Interviewer: The target is a DUF1653 domain-containing protein from Robinsoniella: MRGLLSREIEQYGFICHCTEKDEMYYLTTGKTTTLYIIGSAEPHDEYEDEEEFYYTFFKEKRWQENAEIETYADHLDLLQMAERVHKYMANRARYVTTLKNMELRKQQKERMRYDK

The starting antibody Fv, numbered sequentially along its heavy (H:) and light (L:) chains, is: VH: DVQLQESGPSLVKPSQTLSLTCSVTGDSSTRSYRSWIRKFPGNRLEYMGYVLNKENTYYNPSLKSRISITRDTSKNQYYLDLNSVTTEDTATYYCANRDLEYWGQGTLVTVSA VL: DIVLTQSPATLSVTPGNSVSLSCRASQSVRPFFHWYQQKSHESPRLLIKYIMVLMSGIPSRFRGRGRGTRFRLSINSVETEDFGMYFCQQSEELPYTFGGGTKLEIK

The predicted pose of the binder on its target:
């Protein structure tokens, strides 16, 4: 089932586990790293017509049986969260390109050593 | 797979020190936190604290003057010492990882005269 | 310390019916809120981390929801293996604290 945020972020490969009232998205970006976006209305035992829906965006990085959590955003509405995810993904794409360039230079340097 | 197993005496007299061992298999990581948790009769759970090393430990303030959590890296074992116990310390004691994602089987310790 | 208050203390249910368990925190703990199951003679088992993230191997009939200070665990179409104790837990700050538990028992 697609959530309210799905249209904005599905291009990035997030998997949606979503219902009418609850949205959870995740994206595995490496062997040890998972991005989470959780969105839920506050459950109300007393006031069922007063729902506020907010998102939290965070990363879980698992190291040596432990999880390290980095929170990127909390208490954002739909539009704010979409913008925050787009910004994150743009920065991540730039970072990945940088790492690829560094690895290619290492490989080129090693070839030049052996071609001598 | 990491496996945790608690061991130690099942009966301790009041005023003595309760001493338990958590033995770890399936992981030899040097940056492994170990937590101790206890469950009282009546289903109340209490987080006791954790250890990574001598400089990185945490003790629940409710137990601070009585608790010590240590490790022996060469044996891959973690130890809980709780001093001056009373019958109120009767509980099932568990070791777990820092984030309480996996737990040992637990060991019941009864404090009785 | 952050106090977690679970309700009800006991739920009696016929298998096949659905239930919902509540937990309220004395202050905000989002997203550092988790649910555990403990069956008779077993250790606690992490069911749901970060409010709604199901752990591997946990059936999809379990669902977590909530934010801030109010949280619920839902079990759709309870099965016989689901009976036991359920605890909420916060990891926002030390000491980590647990709710008093909800016993889910056969009606």
């Amino acid at each position: 089932m697609r959530g309210l945020l799905s249209r904005e972020i599905e291009q990035y490969g997030f998997i949606c586990h979503c219902t009418e009232k609850d949205e959870m998205y995740y994206l595995t970006t490496g062997k040890t790293t998972t991005l989470y976006i959780i969105g839920s209305a506050e459950p109300h035992d007393e006031y069922e017509d007063e729902e506020e829906f907010y998102y939290t965006f965070f990363k879980e990085k698992r190291w040596q049986e432990n999880a390290e959590i980095e929170t990127y955003a909390d208490h954002l509405d739909l539009l704010q969260m979409a913008e925050r995810v787009h910004k994150y993904m743009a920065n991540r794409a730039r970072y990945v390109t940088t790492l690829k360039n560094m690895e290619l230079r290492k490989q080129q340097k090693e070839r030049m050593r052996y071609d001598k | 797979d990491v496996q945790l197993q608690e061991s130690g005496p099942s009966l301790v007299k009041p005023s003595q020190t309760l001493s338990l061992t958590c033995s770890v298999t399936g992981d030899s990581s040097t940056r492994s936190y170990r937590s101790w948790i206890r469950k009282f009769p009546g289903n109340r759970l209490e987080y006791m604290g954790y250890v990574l090393n001598k400089e990185n430990t945490y003790y629940n303030p409710s137990l601070k003057s009585r608790i010590s959590i240590t490790r022996d890296t060469s044996k891959n074992q973690y130890y809980l010492d709780l001093n001056s116990v009373t019958t109120e310390d009767t509980a099932t004691y568990y070791c777990a990882n820092r984030d309480l994602e996996y737990w040992g089987q637990g060991t019941l310790v009864t404090v009785s005269a | 310390d952050i106090v977690l208050t679970q309700s009800p203390a006991t739920l009696s249910v016929t298998p096949g019916n659905s239930v919902s368990l509540s937990c309220r925190a004395s202050q905000s703990v989002r997203p550092f809120f988790h649910w555990y199951q403990q069956k008779s003679h077993e250790s606690p088992r992490l069911l749901i981390k970060y409010i709604m993230v199901l752990m591997s191997g946990i059936p999809s009939r379990f669902r977590g929801r909530g934010r801030g200070t109010r949280f619920r665990l839902s079990i759709n179409s309870v099965e016989t293996e689901d009976f036991g104790m359920y605890f909420c837990q916060q990891s926002e700050e030390l000491p980590y604290t647990f709710g008093g538990g909800t016993k889910l028992e056969i009606k």

Designer: The structures and binding effects, however plausible, are all computed rather than measured.

Interviewer: What does L:R30->K in CDR-L1 do?

Designer: Predicted binding is greatly improved, and this variant becomes the running best. The arginine hydrogen-bonds to target T56 and forms a salt bridge with D74. Lysine gives up the hydrogen bond but keeps the bridge and rests against D74, while L:R67 also pairs with that aspartate. The slimmer lysine may leave room for both positive charges.

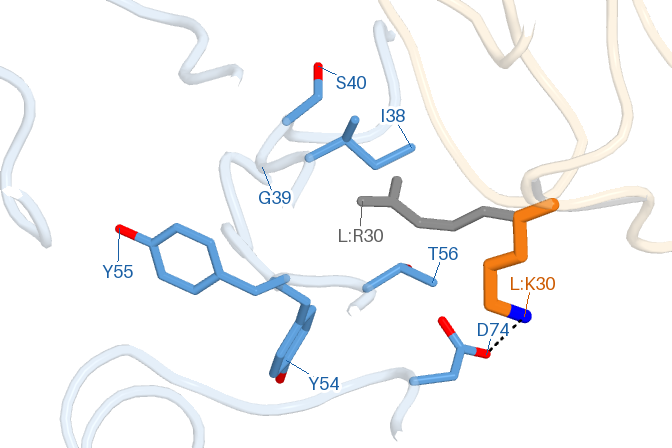
L:R30->K near target T56 and D74, with the old side chain gray, the new one orange and target residues blue. Dashes in these pictures mark polar contacts in a single prediction; a bond that most other predictions lack is treated as absent in the text.

Interviewer: What about H:Y33->E in CDR-H1 with H:Y102->F in CDR-H3?

Designer: The pair is predicted to be harmless, with no real gain, so it is not kept. Glutamate only grazes target N66, as the tyrosine does, and phenylalanine sits more closely against E65. Neither tyrosine seems essential in this setting.

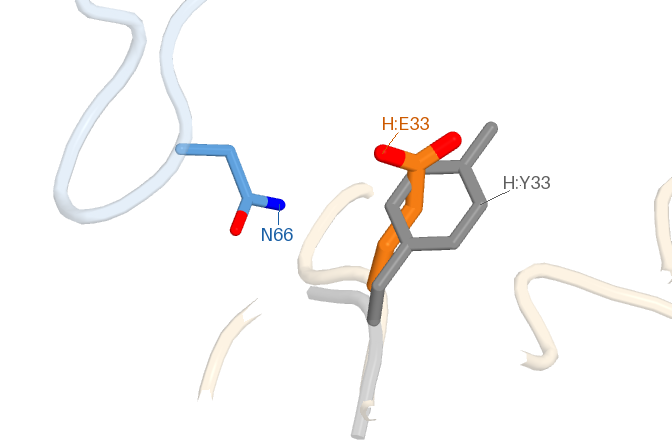
H:Y33->E beside target N66.

Interviewer: And H:R31->Y and H:R34->Y in CDR-H1, together with L:M52->H in CDR-L2?

Designer: That variant comes out far behind in the prediction. H:Y31 reaches target W63, and L:H52 trades methionine's contact with M24 for hydrogen bonds to the E23 and G39 backbone. But H:Y34 cannot replace the arginine's salt bridge to E65, and the bridge from L:K49 to E60 also goes. Losing these charge pairs may outweigh the new contacts, though no single mutation is isolated.

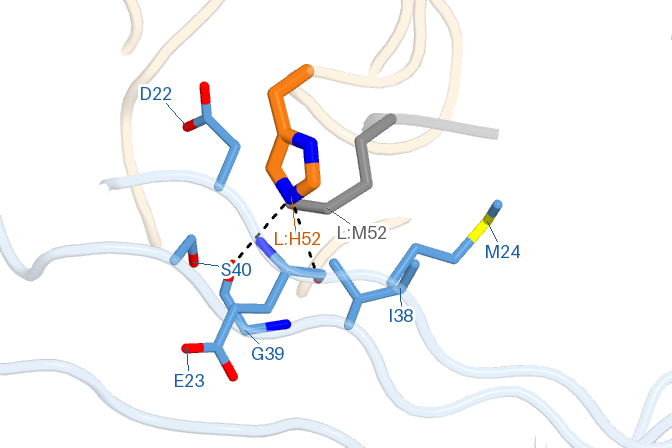
L:M52->H among target D22, E23, M24, I38 and G39.

Interviewer: How does H:E101->R in CDR-H3 fare alone?

Designer: It is predicted to be very harmful. The glutamate forms a salt bridge with target R62, and with arginine there the complex has no reliable predicted arrangement. The likely cause is that an attraction becomes a repulsion between positive charges.

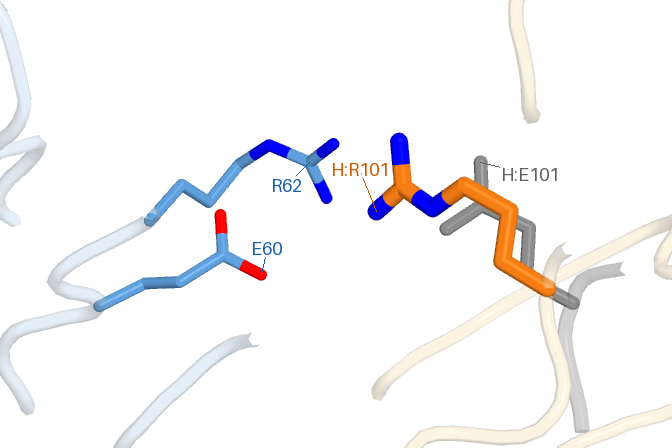
H:E101->R near target E60 and R62.

Interviewer: Take H:D27->Q in CDR-H1 with L:Y50->D and L:M52->Y in CDR-L2.

Designer: Predicted binding is sharply reduced, and the antibody cannot be placed with confidence. H:D27 has no lasting contact to lose, but L:M52 lies against target M24 and I38, and L:Y50 covers Y36, F58, E60 and I69 while hydrogen-bonding to E60. Aspartate would remove that ring and put negative charge near E60, a plausible but unproven cause.

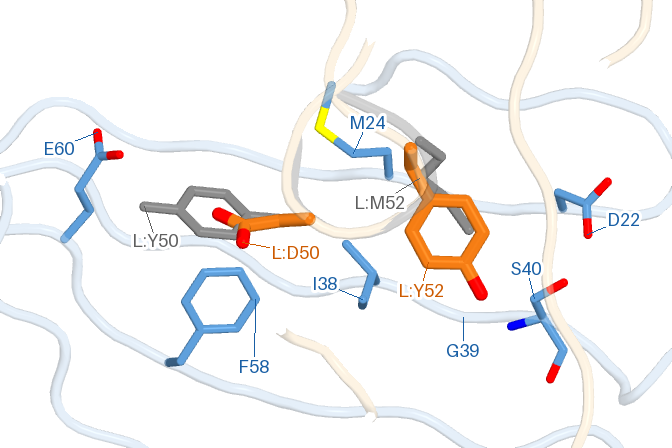
L:Y50->D and L:M52->Y laid onto the earlier design's pose, near target M24, I38, F58 and E60.

Interviewer: What happens with H:R98->Y and H:D99->R in CDR-H3?

Designer: Predicted binding is essentially unchanged, and the running best stays. Both original residues hydrogen-bond to the backbone of target A67. Tyrosine keeps only a glancing touch, while the new arginine holds its bond and leans on A67, so gains and losses may cancel.

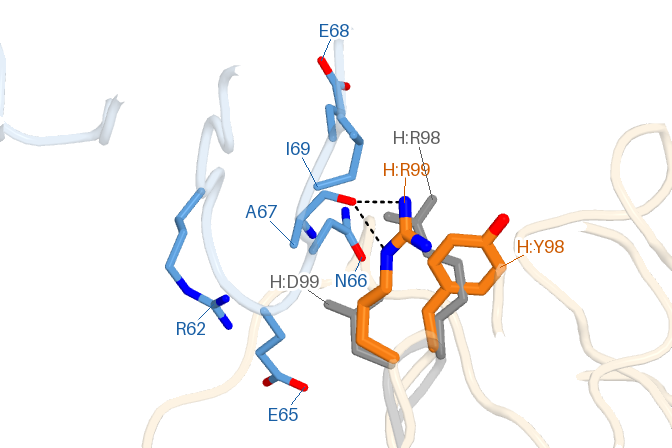
H:D99->R and H:R98->Y by target N66, A67 and E68.

Interviewer: Suppose we combine H:S29->N in CDR-H1, H:R98->N and the framework mutation L:K49->H.

Designer: The prediction puts that far behind. H:S29's hydrogen bond to target Q64, H:R98's bond to the A67 backbone and L:K49's salt bridge to E60 all disappear, and the replacements make faint contact at most. Histidine is shorter than lysine and mostly neutral, so it probably suits E60 poorly, but the blame cannot be divided.

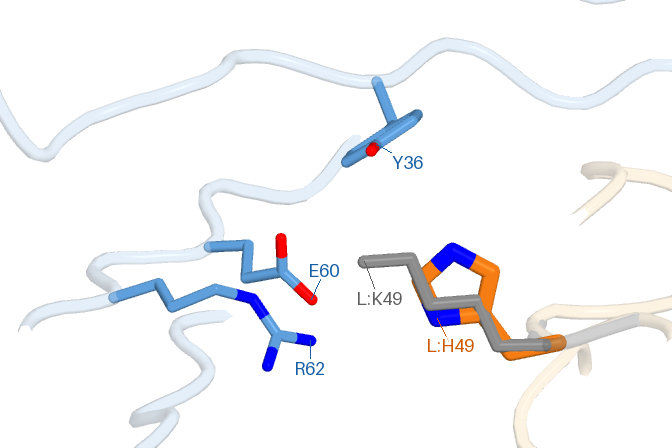
L:K49->H near target Y36, E60 and R62.

Interviewer: And H:Y33->H, H:R98->L and L:Y50->W?

Designer: Together they are predicted to be harmful. Histidine gains a hydrogen bond to target N66, but leucine loses the one to A67. Tryptophan still covers Y36 and F58 and reaches I38, yet gives up I69 and the hydrogen bond to E60, while L:K49 loses its bridge. A larger ring may disturb the polar contacts around E60.

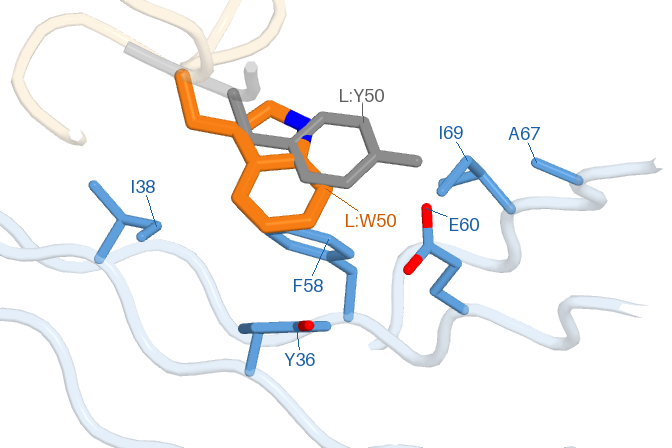
L:Y50->W among target Y36, I38, F58, E60 and I69.

Interviewer: What of H:S32->W in CDR-H1 with H:Y102->D and L:K49->Q?

Designer: Predicted binding is much reduced, and no dependable pose emerges. In the running best, H:S32 hydrogen-bonds to target E65, H:Y102 brushes it, and L:K49 pairs with E60. Tryptophan could crowd E65, aspartate could repel it, and glutamine has no charge to offer E60. Any of these might contribute.

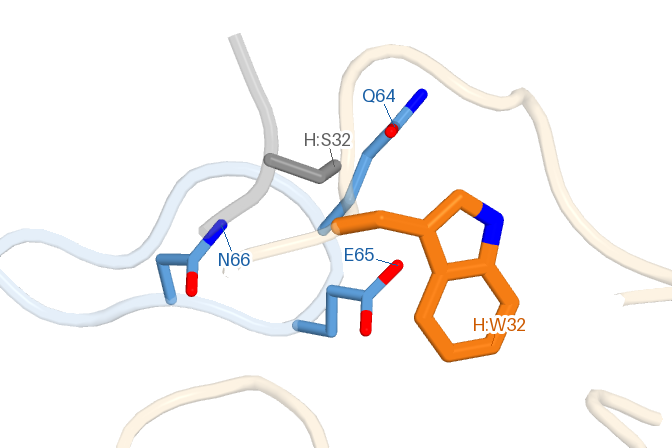
H:S32->W laid onto the earlier design's pose, beside target Q64, E65 and N66.

Interviewer: How about H:S32->A with H:D99->E?

Designer: This pair comes out ahead in the prediction and becomes the running best. Alanine replaces serine's hydrogen bond to target E65 with a simple close contact. Glutamate keeps the bond to the A67 backbone and, perhaps through its extra length, settles against N66 and A67. H:Y33 also gains a backbone hydrogen bond with N66. The fit along this stretch seems closer, and the credit belongs to the pair.

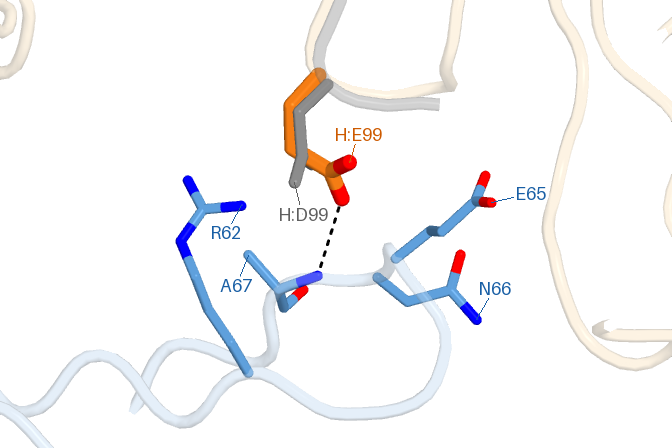
H:D99->E near target R62, E65, N66 and A67.

Interviewer: From there, what do H:R31->N, H:E99->P and the CDR-L1 mutation L:F33->L do?

Designer: They are predicted to be harmless, but offer no advance and are dropped. Asparagine loses arginine's contacts with target W63 and Q64 while keeping the backbone bond to N66. Proline stays against A67 without a hydrogen bond, and neither residue at L:33 engages the target. A new bond from H:N97 to the E65 backbone may compensate.

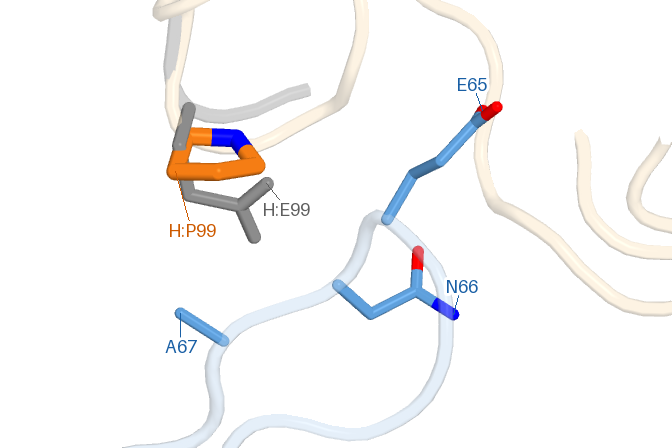
H:E99->P beside target E65, N66 and A67.

Interviewer: And H:R31->N with H:E99->S and L:K30->R?

Designer: Here predicted binding is greatly reduced. Serine loses hold of target N66 and A67, and the backbone bonds from H:31 and H:33 to N66 vanish. The restored arginine hydrogen-bonds to T56 and the I38 and Y54 backbone and bridges to D74, so extra bonds alone are no guarantee. Since the reverse mutation helps by itself in the prediction, this arginine probably accounts for part of the loss.

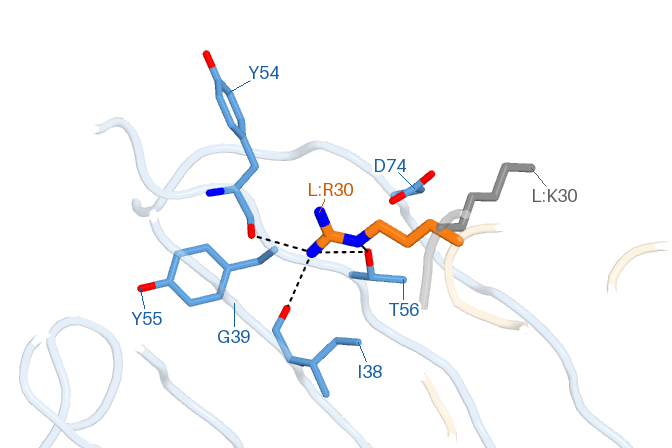
L:K30->R among target I38, Y54, T56 and D74.

Interviewer: What follows from H:Y33->N with L:I51->F in CDR-L2?

Designer: The variant falls far behind in the prediction, and the antibody shifts on the target. Asparagine retains the backbone bond to N66 but not tyrosine's snug contact, and H:R31 and H:E99 lose touch with N66. Phenylalanine meets I38 just as isoleucine does. Its bulk could drive the shift, but the contacts do not settle that.

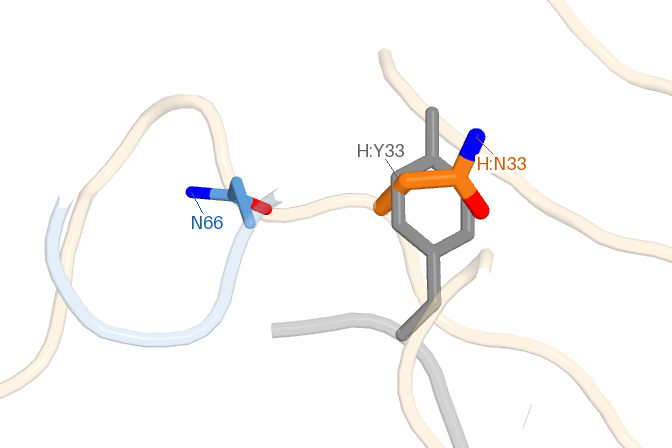
H:Y33->N next to target N66.

Interviewer: What about H:E99->R on its own?

Designer: It is predicted to be strongly harmful. Arginine still touches target A67 but loses the backbone hydrogen bond and the contact with N66. The pose moves, and L:R67 comes away from S40 and A41. Arginine is tolerated here in the earlier variant with H:Y98 and H:S32, so its effect seems to depend on its neighbours rather than on charge alone.

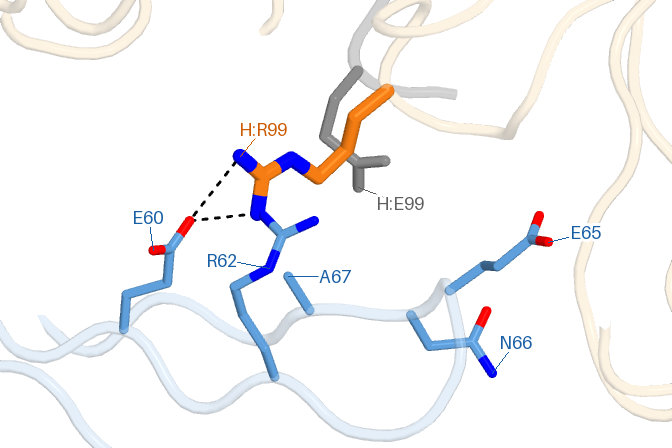
H:E99->R near target R62, N66 and A67.

Interviewer: And H:E101->N with H:Y102->S?

Designer: Predicted binding drops steeply. Neutral asparagine hardly reaches target R62, ending the salt bridge, and serine loses the hydrogen bond that H:Y102 now makes to E65. Taken with the earlier charge reversal, this suggests that H:101 needs its negative charge, although the serine may add to the damage.

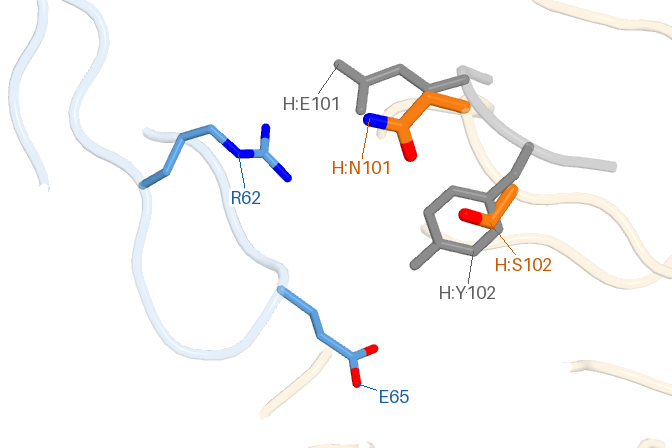
H:E101->N and H:Y102->S near target R62 and E65.

Interviewer: How do H:R31->Y, L:I51->T and the CDR-L2 mutation L:V53->I fare together?

Designer: They are predicted to be helpful, and the variant becomes the running best. Tyrosine leaves target W63 but keeps arginine's contact with Q64 and backbone bond to N66. Threonine lets go of I38, while the larger L:I53 picks it up and retains valine's contacts with M24 and Y36. Better coverage of this hydrophobic patch may help, though no mutation is tested alone. H:Y31 also appears in an earlier losing variant, where its partners may be responsible.

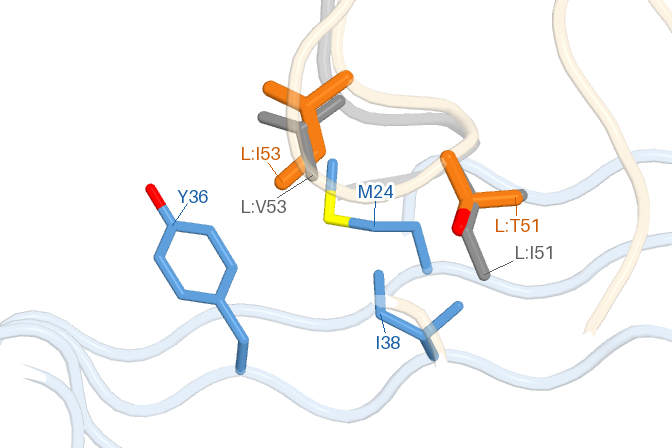
L:V53->I and L:I51->T against target M24, Y36 and I38.

Interviewer: What does H:Y31->F do?

Designer: Predicted binding is about the same, so tyrosine stays. Phenylalanine preserves the contact with target Q64 and the backbone bond to N66, and adds contact with W63. The hydroxyl appears dispensable.

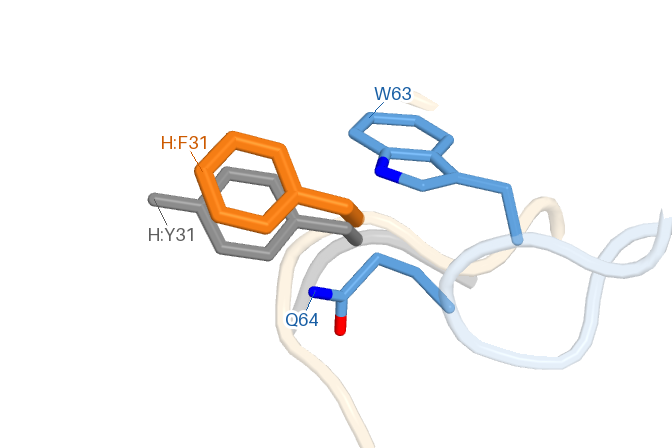
H:Y31->F beside target W63 and Q64.

Interviewer: Which design is best overall?

Designer: The one carrying H:R31->Y, H:S32->A, H:D99->E, L:R30->K, L:I51->T and L:V53->I. Its predicted binding is far better than the start's, and its interface is modelled with confidence.

Its sequence is: VH: DVQLQESGPSLVKPSQTLSLTCSVTGDSSTYAYRSWIRKFPGNRLEYMGYVLNKENTYYNPSLKSRISITRDTSKNQYYLDLNSVTTEDTATYYCANRELEYWGQGTLVTVSA VL: DIVLTQSPATLSVTPGNSVSLSCRASQSVKPFFHWYQQKSHESPRLLIKYTMILMSGIPSRFRGRGRGTRFRLSINSVETEDFGMYFCQQSEELPYTFGGGTKLEIK

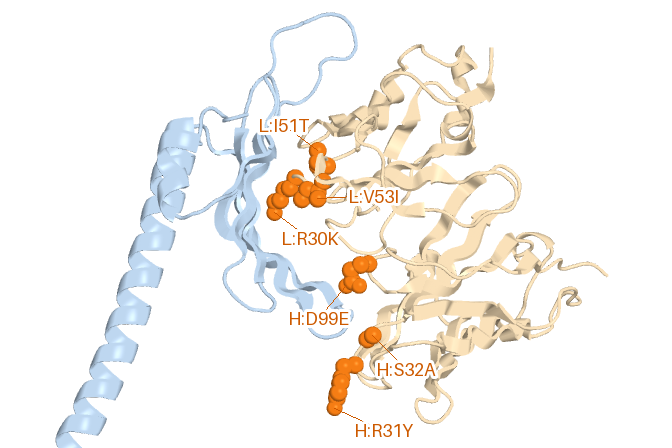
The whole final complex, with the target pale blue, the binder pale orange and side chains that differ from the start as orange spheres.

Interviewer: What does this target want from a binder?

Designer: The predictions favor matched charges around a hydrophobic patch. The clearest single-mutation evidence is for lysine over arginine at L:30, by target D74, and glutamate over arginine at both H:101, facing R62, and H:99, against N66 and A67. Combined mutations also support keeping positive side chains at H:34 for E65 and L:49 for E60.

The target's M24, Y36, I38, F58 and I69 are covered by nonpolar and aromatic residues at L:31, L:32, L:50, L:52 and L:53, with the tyrosine at L:50 also bonding to E60. Along Q64 to A67, the favored design has an aromatic ring at H:31, a small side chain at H:32 and hydrogen bonds to the target backbone. Light-chain framework arginines meet the acidic D22, D45 and D74, though none is tested by mutation.

The predictions argue against reversing or removing the salt-bridging charges and, less certainly, against replacing L:Y50 or adding bulk at H:32 or L:51.